The surface that the binder covered was formed by helices and their adjoining loops, with hydrophobic side chains lying beside charged ones. It belonged to a bacterial F420-non-reducing hydrogenase iron-sulfur subunit D domain-containing protein.

Target sequence: MKFNTVPKLTLFHCLNSFEEPSSPIDGCEVKTVRMACSSMTKDVHLLRAFEAGADAVLVLVCPGKSCRHAEGSLRASKRVDYVKTILDSIGMDGRRLNIFNTTAKDKGAITKIIQNTLLDLQTLGPNPALNHLN

The binder was a nanobody (VHH) of 121 residues, which began as: QVQLVESGGGLVQAGDSLRLSCAASGLTVSSSIVGWFRQAPGREREFVASIWARTGRTYGTDSVKGRFAISRDNAKNTMYLQMNSLKPEDTAVYYCAAVPFLEDDGVKLYWGQGTQVTVSS

Folding the sequences together gives this model.
């Protein structure tokens, strides 16, 4: 199945993990959800992003102590892993959801993460919940 | 306490139709991702079709597209799988499943006990 429009990405992030680039990234539509601490993104928020039509969801967690509690990044990764198993079980494929440690100053890393996500979407195709079975 | 109860399975011939029902308690179908899965003997459980909580959008695996339809009745807290043009390859135990959106308890996938569908040639 091919995209009729550009892929839609939803990025959950904090102030320290992501800075909006000065120009749009070609080949996708990016929606950002800025949080005080993105390691606290709840599993319901991840699923609602897909319900709203995201083709992929990224959780960008800063590596510094300012956004992380002692086990915040580890618990966020475990939460993402669990939601991936739910996505697999409901026919969405868990590869649509990923978590990364990022800093806003490393714009090259952010760009590469998005490019790799777009490569994955070439195989996965658009969010199947946007195409009616009935 | 969450309970999902399937009904409507049985033995039919190829080309026949069946309608499966899944009655839910302890969760609200209209605020859940709900769906159907199936497992044939010796195979892994596979996704069949689902309907999403708020949007009501549906999707299904390619092998059932055009033959199966998923729906829900929010007033009865029940979901359905209408299976048309059944093939022997559709023979499986069919499970309903739900992912309720519970802010306090997190996300969890709940399963019914299953109902057998057998399609003879």

Numbering runs sequentially along each chain and follows no antibody scheme. Every structure and every effect on binding described here came from computation, not from experiment.

In the starting model, the binder's CDR2 lay across target residues Glu51, Met92 and Ala129, while CDR3 covered Asp43, Val44, Leu47 and Arg48. Side chains from CDR1, CDR2 and the framework gathered around the target's Ile90. Each round mutated the running best and was judged against it.

Round 1 tried Y59R in CDR2. Tyr59 had hydrogen-bonded to the backbone of target Ile90 and rested against Ile90, Gly91, Met92, Pro128 and Ala129. The mutation rendered the binder less potent in the prediction. Arginine bonded to the target's Gly91 backbone instead and kept only the Gly91 and Pro128 packing, and binder contacts with target Leu133 were lost. A flexible, charged chain was probably a poor substitute for a ring on this largely nonpolar patch.

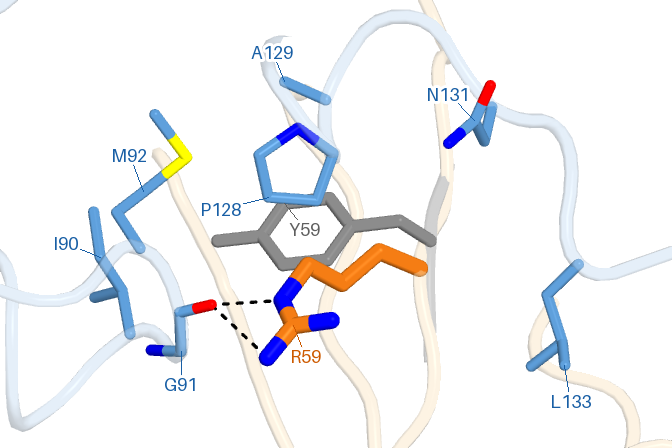
Y59R is shown with the old side chain gray, the new one orange, and target residues including Ile90, Gly91 and Pro128 blue. Throughout, dashed lines are the polar contacts of just the one model drawn; some don't hold up in repeat predictions, and the text doesn't count them.

Round 2 made T58A in CDR2. Thr58 had hydrogen-bonded to the backbone of target Leu133 through both its backbone and its side chain. Predicted binding after T58A was greatly improved, and the variant became the running best. Alanine only grazed that target loop, while binder Arg54 exchanged a backbone hydrogen bond to target Glu51 for a salt bridge. The benefit may have come from CDR2 settling differently, since the local contacts did not account for it.

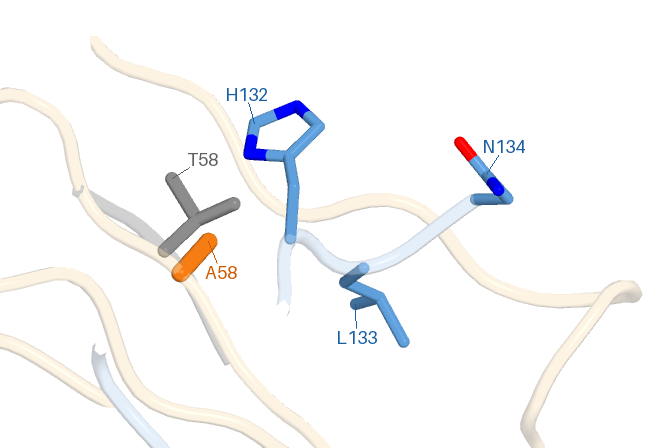
T58A is shown beside target His132, Leu133 and Asn134.

Round 3 examined I33T in CDR1, where isoleucine had leaned on target Ile90. The result was a large predicted loss relative to the running best. Threonine still reached Ile90, but the salt bridge from binder Arg54 to target Glu51 disappeared. A smaller, polar side chain likely made a poorer partner for the target's isoleucine.

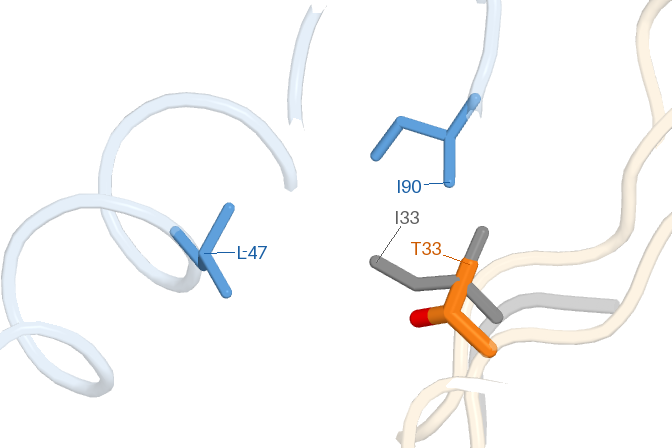
I33T is shown with target Leu47 and Ile90.

Round 4 moved to CDR3 with F101V. The phenylalanine had lain against target Leu47 and Arg48. F101V left the binder less potent in the model. Valine met only target Val44, which suggested that it was too short to cover the leucine and the nonpolar stem of the arginine.

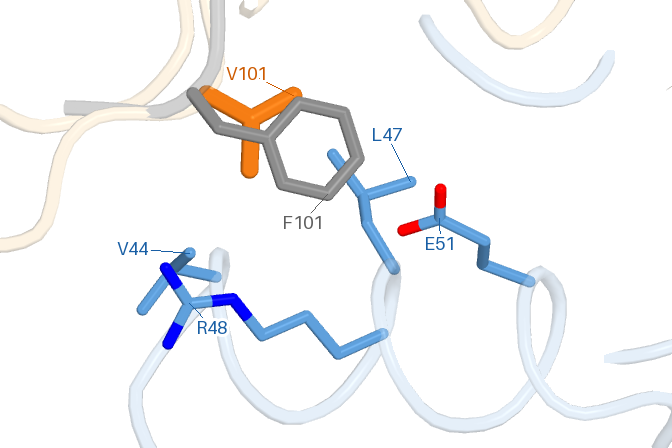
F101V is shown with target Val44, Leu47, Arg48 and Glu51.

Round 5 tried A58L, replacing an alanine that had only brushed target Pro128 and Asn131 through Leu133. Computed binding afterward was sharply reduced. Leucine reached target Asn134, but the binder's neighboring Tyr59 lost its hydrogen bond and its packing with target Ile90 and Met92. In this setting, leucine apparently displaced a more valuable neighbor.

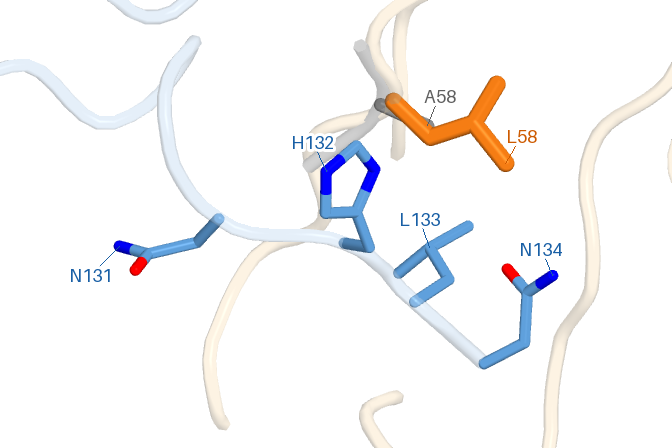
A58L is shown beside the target stretch from Asn131 to Asn134.

Round 6 examined S50D/L102S. Ser50 in CDR2 had made glancing contact with target Ile90, as had Leu102 in CDR3 with target Val44. The result was a large loss in predicted binding. Both new residues remained marginal contacts, while binder Arg54 lost its salt bridge and binder Tyr59 its packing on Ile90. A carboxylate beside a hydrophobic surface could have been costly, but the two mutations were not tested apart.

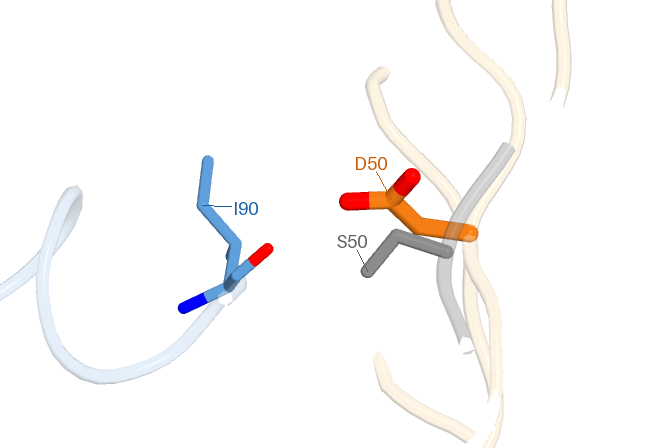
S50D is shown next to target Ile90.

Round 7 introduced G56A in CDR2, at a glycine that had skimmed target His132. The mutation made the binder less potent by prediction. Alanine found no lasting contact, and the binder's Arg54 salt bridge and Thr55 packing with target Glu51 were lost. Glycine may have allowed a loop shape that alanine disfavored.

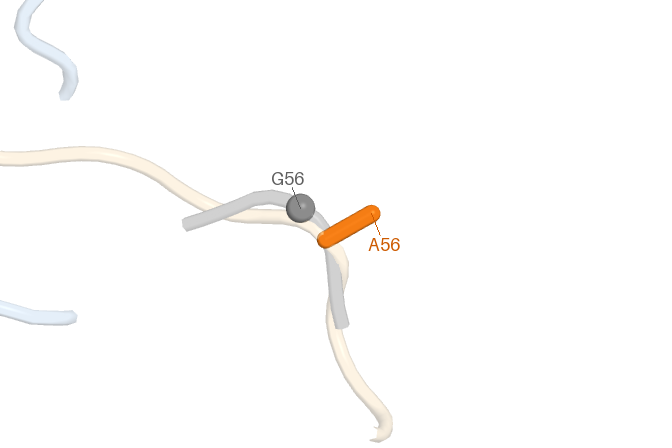
G56A is shown with no target residue near enough to draw.

Round 8 tried G106W in CDR3, where glycine had scarcely met target Asp43. Predicted binding after the mutation was essentially unchanged, and it was not kept. Tryptophan lay against target Arg79 and Tyr82, so added contact alone did not guarantee a gain.

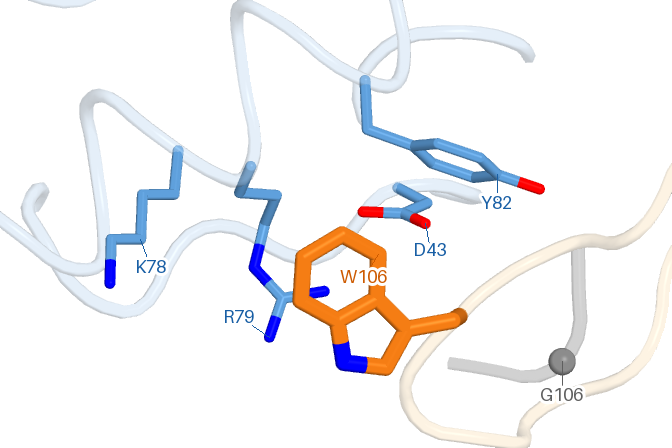
G106W is shown with target Asp43, Lys78, Arg79 and Tyr82.

Round 9 examined D105R, a charge reversal at a CDR3 aspartate in faint contact with target Lys42. The computed result was parity with the running best, which stayed in place. Arginine held no steady contact, suggesting that charge mattered little here.

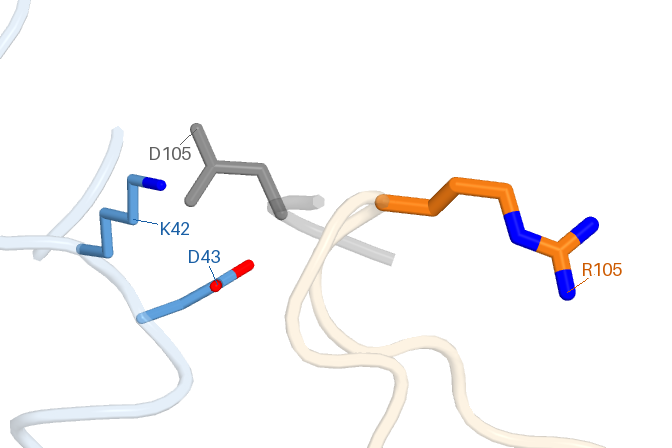
D105R is shown near target Lys42 and Asp43.

Round 10 made Y59W. The tyrosine still bonded to the target's Ile90 backbone and covered Ile90, Gly91, Met92, Pro128 and Ala129. Y59W rendered the binder more potent in the prediction and joined T58A in the running best. Tryptophan kept the hydrogen bond and all the packing except that with Gly91. Binder Ile33 gained target Leu47, although some other CDR2 contacts lapsed. Unlike arginine, tryptophan paired a hydrogen-bond donor with a broad aromatic face, which probably suited this patch.

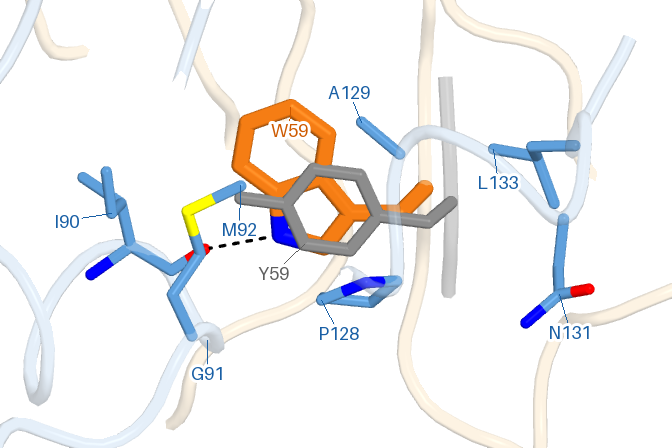
Y59W is shown with target residues including Ile90, Met92, Pro128 and Ala129.

Round 11 combined A58Q/E103N. Ala58 by now shared a backbone hydrogen bond with target Leu133, and Glu103 in CDR3 lightly touched target Lys42. Modelled binding after the pair was about the same, and neither was carried forward. Glutamine kept the backbone bond and rested on Leu133, while asparagine made no stable contact. Either both changes mattered little or their effects cancelled.

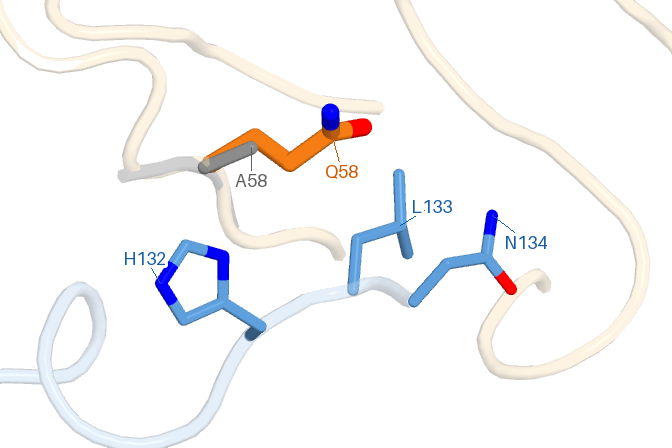
A58Q is shown with target His132, Leu133 and Asn134.

Round 12 examined A58T, restoring the original residue where alanine had bonded through its backbone to target Leu133. The result was predicted parity, so alanine stayed. Threonine kept that bond, added hydrogen bonds to the target backbone at Leu133 and Asn134, and lay against Asn134. Alanine's large advantage in round 2 thus seemed to depend on context, since the binder now had tryptophan at position 59.

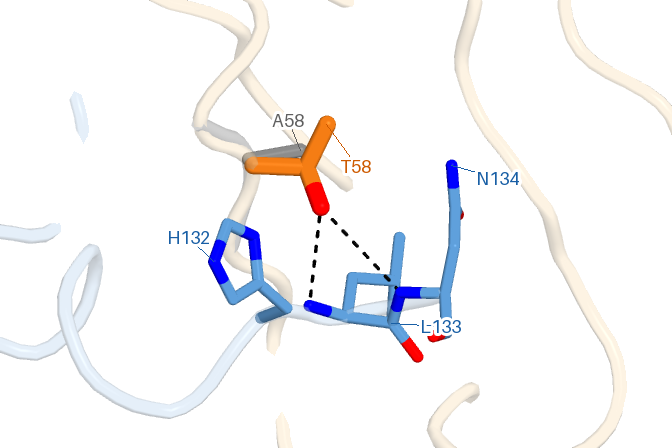
A58T is shown against target His132, Leu133 and Asn134.

Round 13 paired W52F/D105G. Trp52 in CDR2 had sat against target Phe50, Glu51 and Met92, whereas Asp105 had no persistent partner. The pair rendered the binder more potent in the model, and both entered the running best. Phenylalanine retained those contacts and added target Ala129, and Gly105 formed backbone-to-backbone hydrogen bonds with target Asp43 and Val44. The smaller ring may have fitted better, or glycine may have let CDR3 approach more closely, but neither mutation could be credited alone.

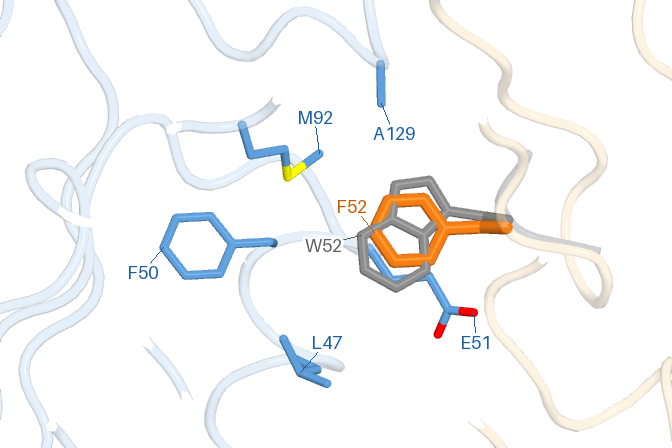
W52F is shown with target Leu47, Phe50, Glu51, Met92 and Ala129.

Round 14 tried T55V in CDR2, where threonine had rested on target Glu51. Predicted binding after T55V was effectively unchanged, and threonine was retained. Valine, similar in shape, made the same contact, so the hydroxyl appeared dispensable.

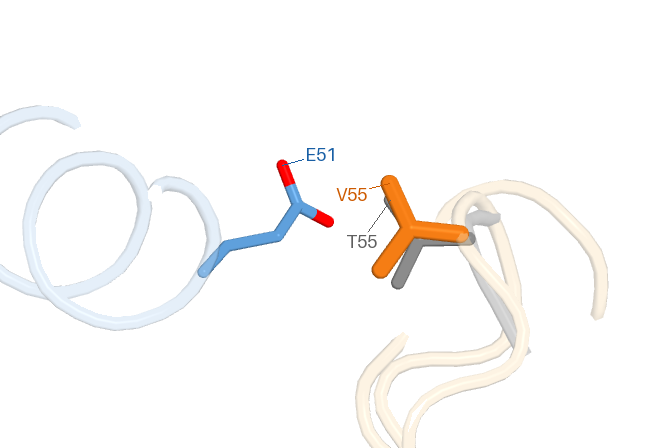
T55V is shown beside target Glu51.

Round 15 examined F52Y, adding a hydroxyl to the ring that contacted target Phe50, Glu51, Met92 and Ala129. The computed result was a tie, leaving the running best as it was. Tyrosine bonded to the target's Leu47 backbone and lay against Leu47 and Glu51, but gave up the other contacts. The new polar interaction plausibly offset the lost packing.

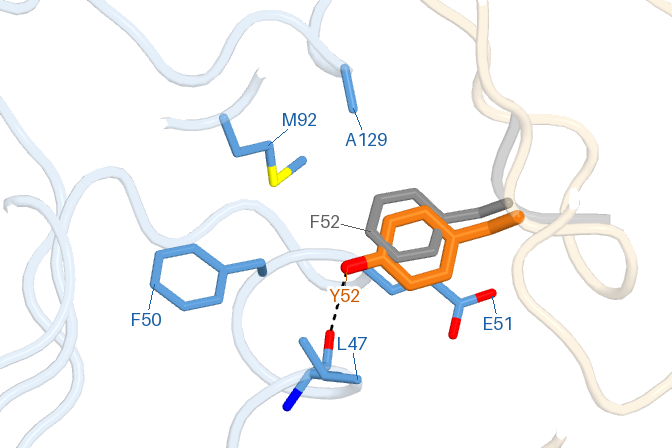
F52Y is shown among target Leu47, Phe50, Glu51, Met92 and Ala129.

Round 16 made F101H, at a ring that now spanned target Val44, Leu47 and Arg48. The mutation lowered the binder's predicted potency. Histidine kept only Val44, and binder Gly105 lost its backbone bonds to the target. As with valine earlier, the likely shortfall was the absence of a large hydrophobic face.

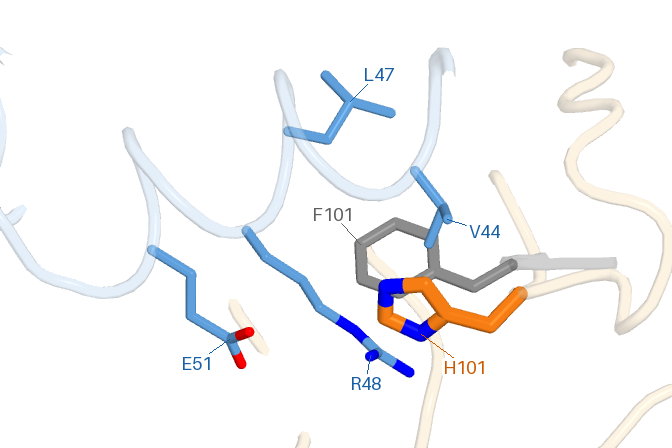
F101H is shown with target Val44, Leu47, Arg48 and Glu51.

Round 17 tried V107T in CDR3. Valine had nestled against target Asp43, Val44 and Leu47 while its backbone bonded to Asp43 and Tyr82. Computed binding afterward was about the same, and valine stayed. Threonine kept those backbone bonds and added a side-chain bond to Asp43, but lost the Val44 and Leu47 packing, and binder Gly105 lost its backbone bonds. The gains and losses seemed to balance.

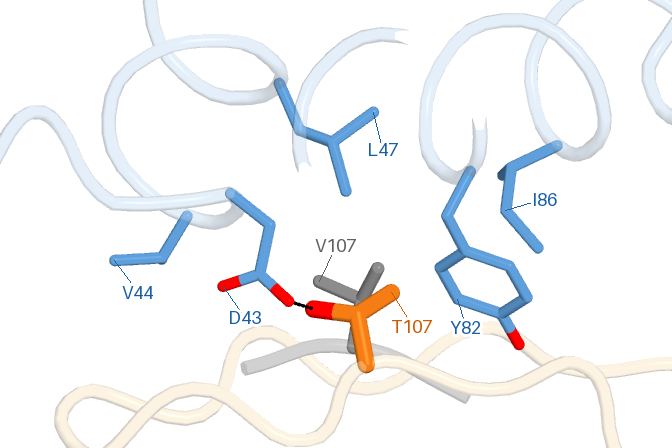
V107T is shown with target Asp43, Val44, Leu47, Tyr82 and Ile86.

The best design overall was the one from round 13, carrying W52F/T58A/Y59W/D105G. It was predicted to bind far better than the start, and its interface was modelled with confidence.

Final sequence: QVQLVESGGGLVQAGDSLRLSCAASGLTVSSSIVGWFRQAPGREREFVASIFARTGRAWGTDSVKGRFAISRDNAKNTMYLQMNSLKPEDTAVYYCAAVPFLEDGGVKLYWGQGTQVTVSS

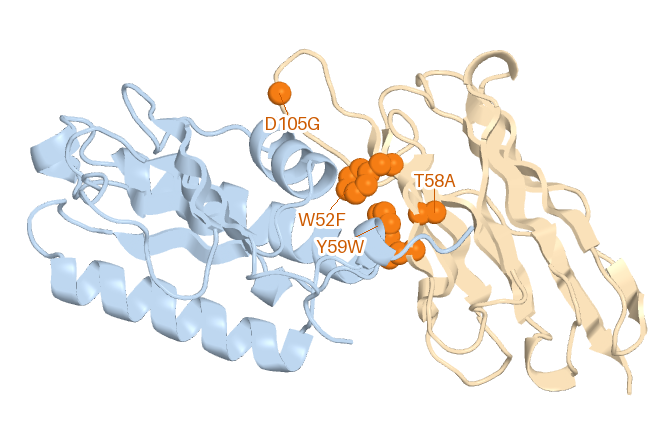
The whole final complex is shown with the target pale blue, the binder pale orange, and the side chains that differ from the start as orange spheres.

Taken together, the predictions favored hydrophobic cover of the target's Ile90 region, supplied by binder Ile33, framework Phe47 and an aromatic hydrogen-bond donor at position 59, where tryptophan did best. Against target Val44, Leu47 and Arg48 they favored phenylalanine at binder position 101. Beside target Glu51, the best design placed phenylalanine at 52, where tyrosine served equally, and a salt-bridging Arg54. Its CDR3 made backbone hydrogen bonds around target Asp43 through Gly105 and Val107, with threonine tolerated at 107. Alanine was the safest choice at binder position 58, although its advantage over threonine vanished beside Trp59.

The changes to avoid in the binder, according to the predictions, were arginine at 59, threonine at 33, smaller or more polar residues at 101, alanine in place of Gly56, leucine at 58 beside Tyr59, and the S50D/L102S pair. Extra contacts from positions 58 and 106 brought no predicted gain.